Designing an antibody Fv against Gar1

The target is Gar1 from a Desulfurococcaceae archaeon, a protein of the H/ACA RNA-protein complex. The binding site spans loops and adjoining strands, where exposed backbone and small polar side chains lie among leucines and basic residues.

Target sequence: MIKLGYYLHKTPSGKLIVKISGKKPPKLGSRVVDSRGNLLGIVTDVIGPVSSPYAVIKPLTATLSLNQLEEVYVKPARGG

Starting design: VH: EVTLKESGPALVKPTQTLTLTCTFSGFSEPPSNLQFGWIRQPPGKALEWLANILRRDKKLYNPSLKNRLTISKDTSKNQVVLTMTNMDPVDTATYYCARAGTVRFDVWGQGTMVTVSS VL: DIQMTQSPSSLSASVGDRVTITCLASEDIELALAWYQQKPGKAPKLLIYAVDSLDSGVPSRFSGSGSGTDYTLTISSLQPEDFATYYCQQARKLPLTFGGGTKVEIK

In silico complex, binder last:
């Protein structure tokens, strides 16, 4: 797992917004997980200025419950 | 060592209310961050999801069991409680509590068998 | 509700066989799938979550694959301790639903 950044909030359309803390933007389609490896969603976009980018994540589970500023991680786009 | 243990009555009469308690211990996370679910299994049949309790006391229920279920968590007692009203013989099953993740139930109790019969 | 259809419902196999179990969802579940093993008289045990992620301590002979509506659990070389019933479970939408199970028996 590679640290992606910190969860900020949901958008009105239900997307998760993460402030990116890594040097390199994530690949689109990357799986996003919490610190325990629980699936949160996939990266669909990277927005904002180069100096302060944000990841946009489509949530994939009905049981998602994130705290503000919770650390989130990426796994490779393909697990195998 | 993490553990979950279900407790409650083995025999319940039709129309009575079932109360099951799951006692949890040994988790490294604060109890307020732990999430749990209840799943049942009738003898010889598949698993059926009942309810989850998520962080910040968010509760999710199987809609097929409309208004029969209540889930709660008491972090001071390390307990998760499931209440199910108006029990019927078709509710005879082994009832499991489990630690919940978003796509998984990764730690299960041993289960408790509940028989509903006159 | 999302229905999870497992096939086969049972199979007989020998130690060392490659075993494949399938799980078909009634709609796209977008990677929100887990697999469990259950032995008689015991609680289910998580094997795989998020399609292909092995739970801690699960032997590498277990693998998962799939996307969309079609998912597969594979045991590359069946061992004596693998004779059990296997369940898939989706977490894409509520209610959370399980497959009907696949019983793997000694031939």
């Amino acid at each position: 797992m590679i640290k992606l950044g910190y969860y900020l909030h949901k958008t009105p359309s239900g997307k998760l917004i993460v402030k990116i803390s890594g040097k390199k933007p994530p690949k689109l389609g990357s799986r996003v997980v919490d610190s325990r490896g629980n699936l949160l969603g996939i990266v669909t976009d990277v927005i904002g200025p180069v100096s302060s980018p944000y990841a946009v994540i489509k949530p994939l589970t009905a049981t998602l419950s994130l705290n503000q500023l919770e650390e989130v991680y990426v796994k490779p786009a393909r697990g195998g | 060592e993490v553990t979950l243990k279900e407790s409650g009555p083995a025999l319940v009469k039709p129309t009575q209310t079932l109360t099951l308690t799951c006692t949890f211990s040994g988790f490294s996370e604060p109890p307020s961050n732990l999430q749990f679910g209840w799943i049942r299994q009738p003898p010889g049949k598949a698993l059926e999801w009942l309810a989850n309790i998520l962080r910040r006391d968010k509760k999710l229920y199987n809609p097929s069991l409309k208004n029969r279920l209540t889930i709660s968590k008491d972090t001071s007692k390390n307990q998760v409680v499931l209440t199910m009203t108006n029990m019927d013989p078709v509710d005879t099953a082994t009832y499991y509590c489990a630690r919940a993740g978003t796509v998984r139930f990764d730690v299960w109790g041993q289960g408790t068998m509940v028989t509903v019969s006159s | 509700d999302i229905q999870m259809t497992q096939s086969p419902s049972s199979l007989s196999a020998s130690v060392g066989d490659r075993v494949t179990i399938t799980c078909l969802a009634s709609e796209d579940i977008e990677l929100a799938l887990a697999w469990y093993q259950q032995k008689p008289g015991k609680a289910p045990k998580l094997l795989i979550y998020a399609v292909d992620s092995l739970d801690s301590g699960v032997p590498s002979r277990f693998s998962g694959s799939g996307s969309g509506t079609d998912y597969t659990l594979t045991i590359s070389s069946l061992q004596p301790e693998d004779f059990a019933t296997y369940y898939c479970q989706q977490a894409r939408k509520l209610p959370l639903t399980f497959g009907g199970g696949t019983k793997v028996e000694i031939k």

Every structure and outcome here is a computed prediction, untested by experiment. H: and L: mark the binder's heavy and light chains, target residues have no prefix, and numbering runs sequentially along each chain.

1. What is the net effect on binding of H:T102->I with L:R92->S? The CDR-H3 threonine rests against N38 and T61 and hydrogen-bonds to the L39 backbone, while the CDR-L3 arginine lies on L60, near the like-charged K58. A large loss is predicted. The model finds no reliable placement for the binder, and either replacement could be responsible.

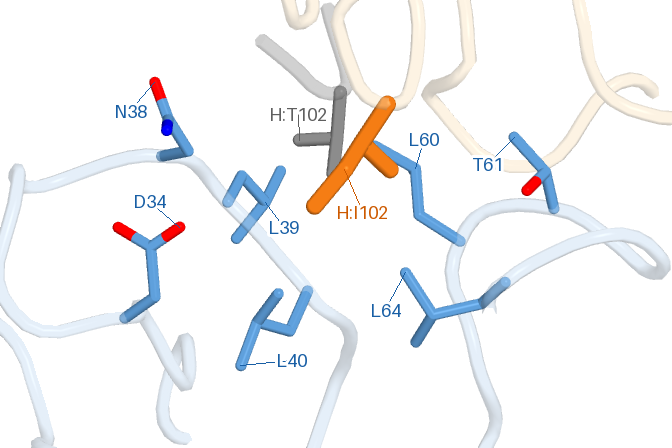
H:T102->I, with the old side chain gray, the new one orange, and target residues including N38, L39 and T61 blue. Only one of the repeated predictions is pictured each time, with dashes for its possible hydrogen bonds; the text follows the consensus of the predictions, so the two can differ.

2. Where does H:T102->I alone, at that same contact with N38, L39 and T61, stand against the best design so far? Far behind in predicted binding, again without a dependable pose. Isoleucine keeps threonine's branching but is larger and has no hydroxyl, so it probably crowds the site and leaves the L39 backbone without a partner.

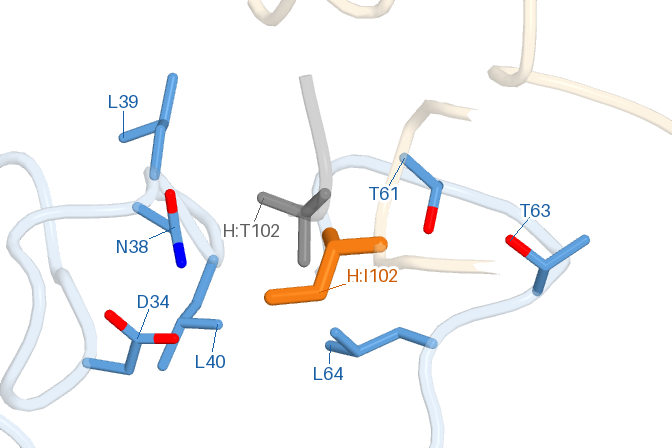
H:T102->I among N38, L39, T61 and T63.

3. Would H:Q35->Y, replacing a CDR-H1 glutamine that only grazes S65, compromise the binder's hold? Yes, severely, the model predicts. No convincing complex forms, perhaps because an aromatic ring needs more room than this position offers.

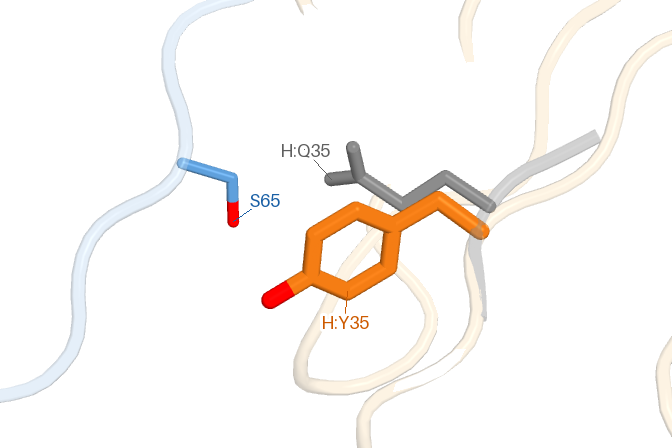
H:Q35->Y shown with S65.

4. What is the net effect of H:Q35->E, beside S65, together with H:V103->T, where the CDR-H3 valine leans on L39? A predicted gain in binding, and both are carried forward. The glutamate hydrogen-bonds to S65, the threonine keeps the L39 contact, and H:R55 and H:R56 add hydrogen bonds to S65. A richer polar network there may explain the gain, though neither replacement can be credited alone.

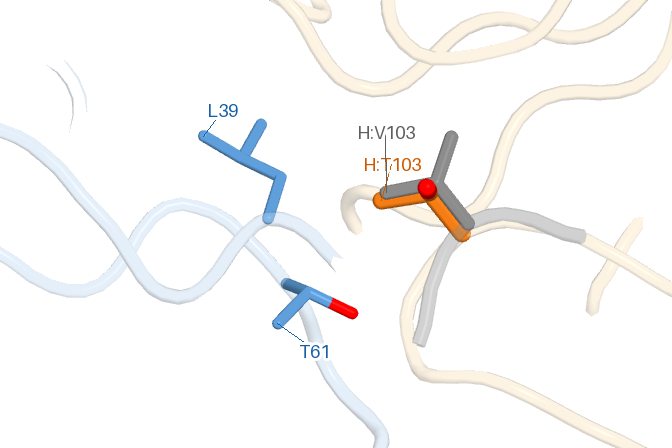
H:V103->T shown with L39 and T61.

5. Where do L:A91->H and L:L96->S, both in CDR-L3, leave the binder? The alanine's backbone hydrogen-bonds to T61 and A62, and the leucine sits against T63. Predicted binding falls far behind the best design so far, and the pose becomes uncertain. Histidine may obstruct the close backbone approach, serine may leave T63 uncovered, or both.

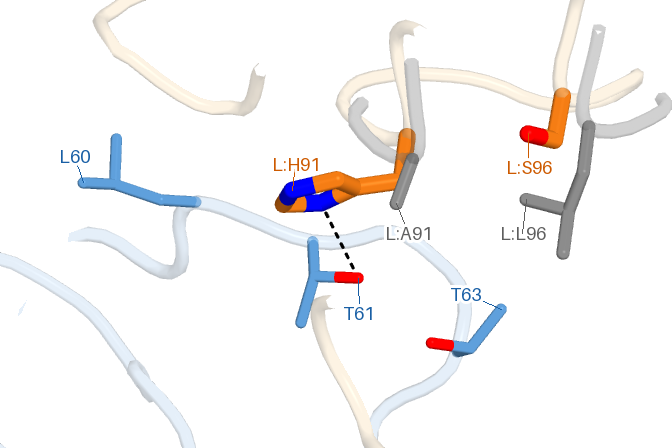
L:A91->H and L:L96->S with L60, T61 and T63.

6. Would H:R56->Q with H:T102->H compromise the hold? The CDR-H2 arginine hydrogen-bonds to N67 and the backbone of S65 and L66, and the threonine to the L39 backbone. Yes, a much weaker hold is expected. Glutamine keeps the bonds to L66 and N67, but not S65. Histidine reaches D34, L40 and L64 but gives up the L39 bond. Round 2 makes the missing threonine the likelier cause.

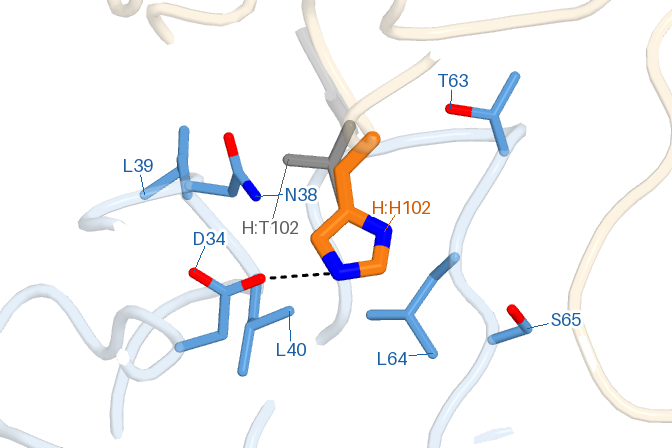
H:T102->H among D34, N38, L39, L40 and L64.

7. What is the net effect of H:L54->T, where the CDR-H2 leucine lies across T63 and S65? A large loss in computed binding. The binder has no trustworthy placement, which suggests that the shorter, more polar threonine cannot supply leucine's packing.

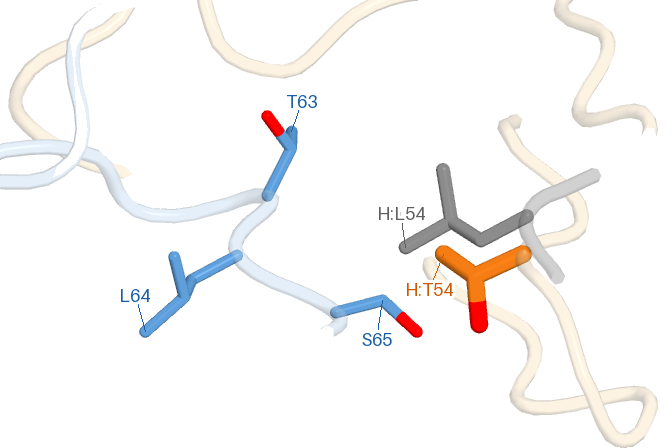
H:L54->T beside T63, L64 and S65.

8. Where does H:L54->F, at the same contact with T63 and S65, stand? Far behind the best design so far in modelled binding, also with no settled pose. Since a smaller side chain and a larger one both fare badly, leucine's particular shape probably matters.

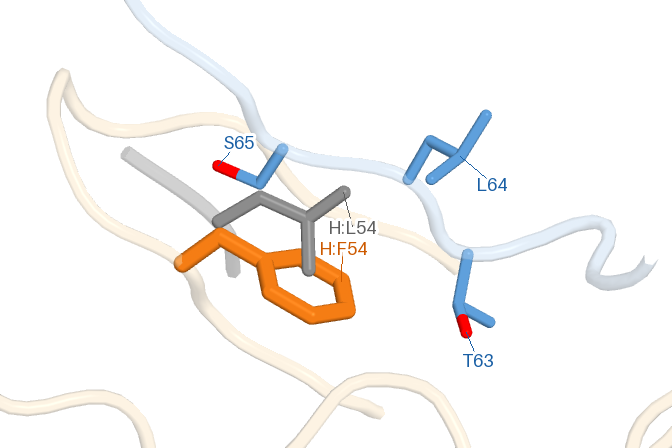
H:L54->F beside T63, L64 and S65.

9. Would H:R104->L compromise the hold? This CDR-H3 arginine hydrogen-bonds to N38 and the R36 backbone, close to the positive charge of R36. Yes, the predicted hold weakens sharply. With no reliable pose to inspect, we can only infer that a greasy side chain suits this polar spot poorly.

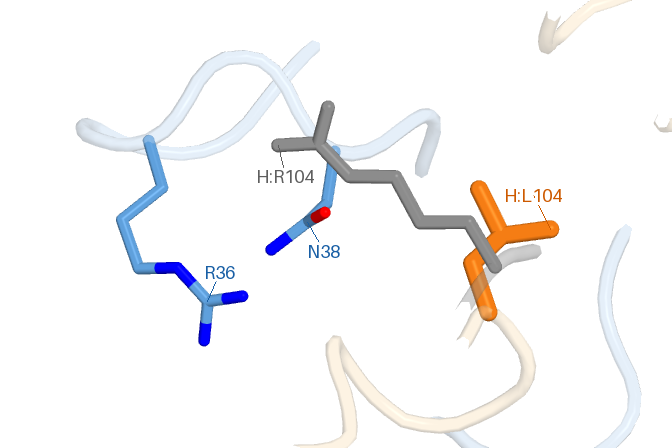
H:R104->L laid onto the earlier design's pose, with R36 and N38.

10. What is the net effect of H:E35->P with L:D55->E? The glutamate hydrogen-bonds to S65, while the CDR-L2 aspartate has no lasting target contact. Predicted binding drops steeply. Neither new residue engages the target, and H:R55 and H:R56 also lose hydrogen bonds to S65. Proline plausibly disrupts that network, although its effect is not isolated.

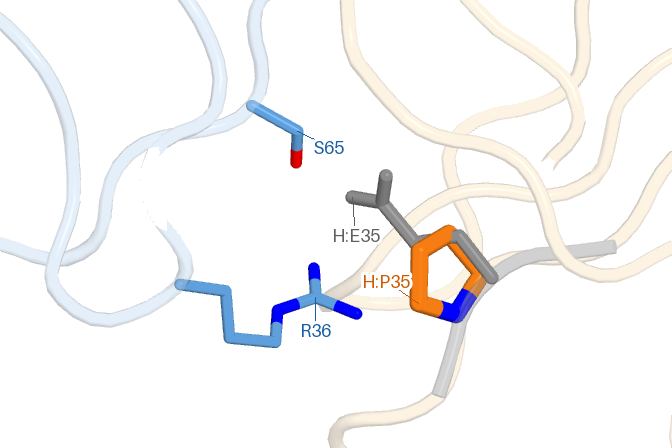
H:E35->P shown with R36 and S65.

11. Where does a variant with H:R99->K and L:L31->R stand? The CDR-H3 arginine sits near R36, and the CDR-L1 leucine touches L60. It is predicted to bind far less well than the best design so far. Lysine retains the like-charge pairing with R36, the new arginine adds one with the target's R31, and hydrogen bonds to S65 and L39 disappear. Added repulsion is a reasonable suspect.

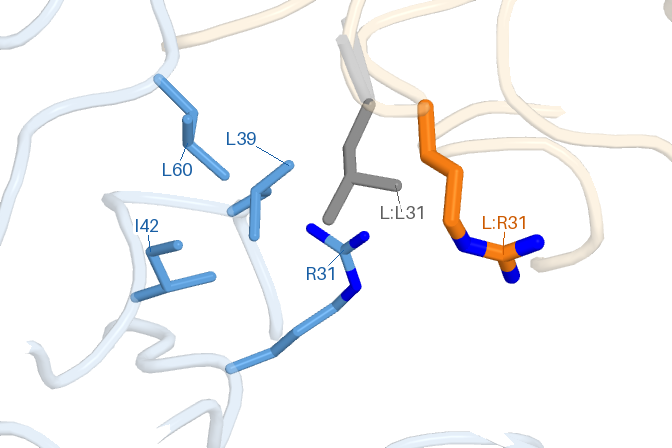
L:L31->R near the target's R31, L39, I42 and L60.

12. Would H:R55->K compromise the hold, given that this CDR-H2 arginine hydrogen-bonds to S65 and forms a salt bridge with E70? Unlikely: the hold is predicted to tighten, and the replacement is kept. Lysine preserves the salt bridge, rests on S65 and bonds to it through its own backbone. H:N33 gains a hydrogen bond to N67, while H:R56 loses its bond to S65. The slimmer side chain may let the neighbouring loops settle better.

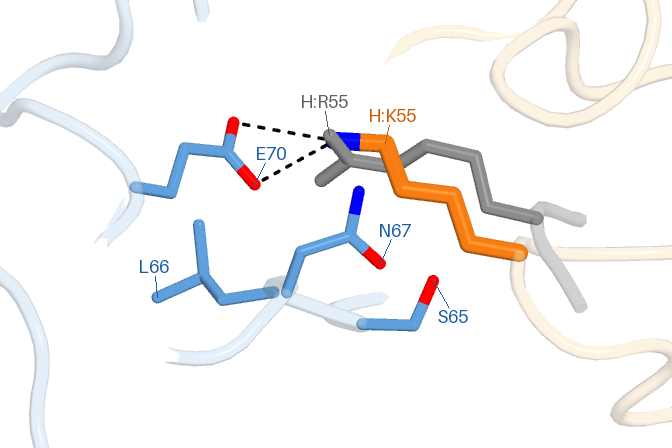
H:R55->K with S65, N67 and E70.

13. What is the net effect of H:R104->Y, replacing the arginine that bonds to N38 and the R36 backbone? A predicted loss in binding. Tyrosine lies against N38 and hydrogen-bonds to it, but the R36 bond goes, as does the one from L:A91 to T61. The rigid ring may shift the binder a little.

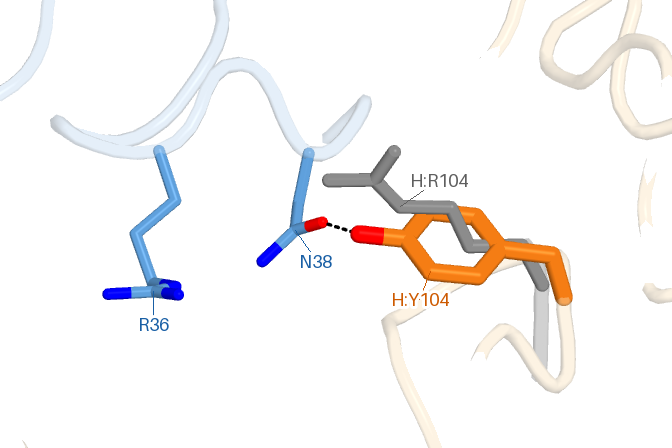
H:R104->Y beside R36 and N38.

14. Where does H:R104->S, facing the same R36 and N38, stand? About level with the best design so far in predicted binding, so arginine stays. Serine makes no persistent target contact. Arginine's hydrogen bonds may roughly offset its repulsion from R36, in which case leucine and tyrosine probably suffer from their hydrophobic bulk.

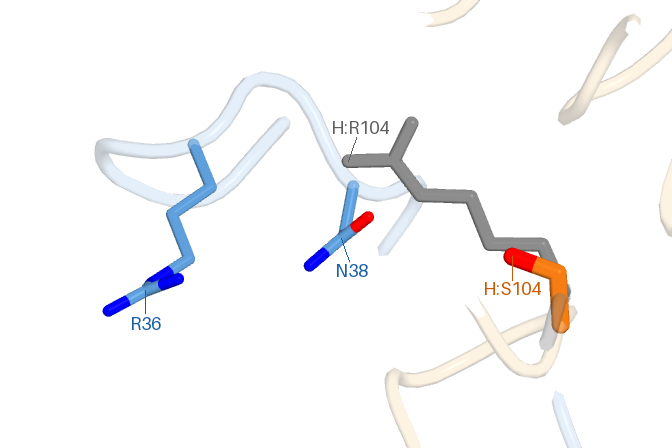
H:R104->S beside R36 and N38.

15. Would L:V51->L, at a CDR-L2 valine with no regular target contact, compromise the hold? Unlikely: the modelled hold tightens, and the replacement is carried forward. Leucine merely brushes R31, so its contacts do not explain the gain.

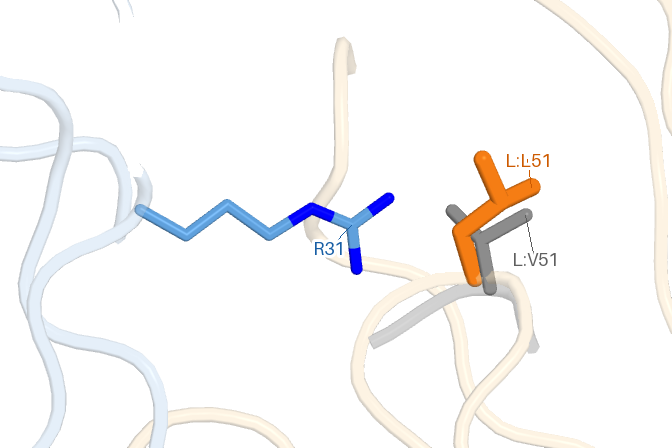
L:V51->L shown with R31.

The best design overall combines H:Q35->E, H:R55->K, H:V103->T and L:V51->L. It is predicted to bind far better than the start, with a confidently modelled interface.

Final design: VH: EVTLKESGPALVKPTQTLTLTCTFSGFSEPPSNLEFGWIRQPPGKALEWLANILKRDKKLYNPSLKNRLTISKDTSKNQVVLTMTNMDPVDTATYYCARAGTTRFDVWGQGTMVTVSS VL: DIQMTQSPSSLSASVGDRVTITCLASEDIELALAWYQQKPGKAPKLLIYALDSLDSGVPSRFSGSGSGTDYTLTISSLQPEDFATYYCQQARKLPLTFGGGTKVEIK

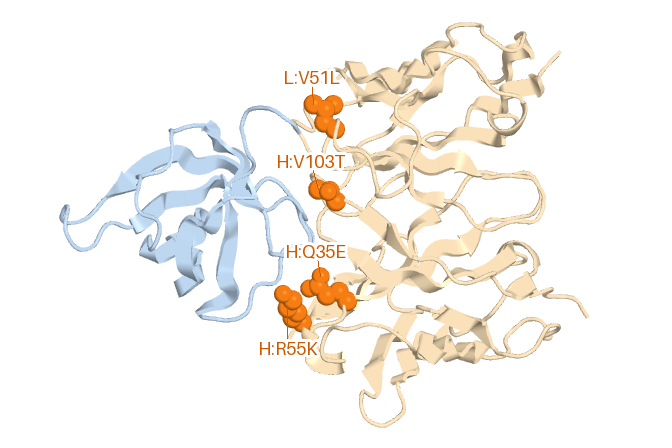
The final complex, with the target pale blue, the binder pale orange and side chains that differ from the start as orange spheres.

What, then, does Gar1 want from a binder? The predictions favor a close fit along the loop from L60 to N67. That means a small hydroxyl-bearing threonine at H:102, which also reaches the L39 backbone, and leucine at H:54 against T63 and S65. Alanine at L:91 and leucine at L:96 look worth keeping, though they are tested only together. Around S65, N67 and E70, the predictions favor polar partners, with lysine preferred to arginine at H:55. Glutamate at H:35 and threonine at H:103 are favored as a pair, although the glutamate's S65 bond is not evident in the final complex. Leucine is preferred to valine at L:51.

Acidic side chains meet the site's positive charges in the final model: H:E29 and H:D106 pair with R36, L:E30 with K58, and L:D52 with R31. The predictions argue against hydrophobic bulk at H:104, where serine is tolerated, against larger residues at H:102, and against tyrosine at H:35. On the weaker evidence of paired replacements, they also discourage proline at H:35 and added positive charge near R31.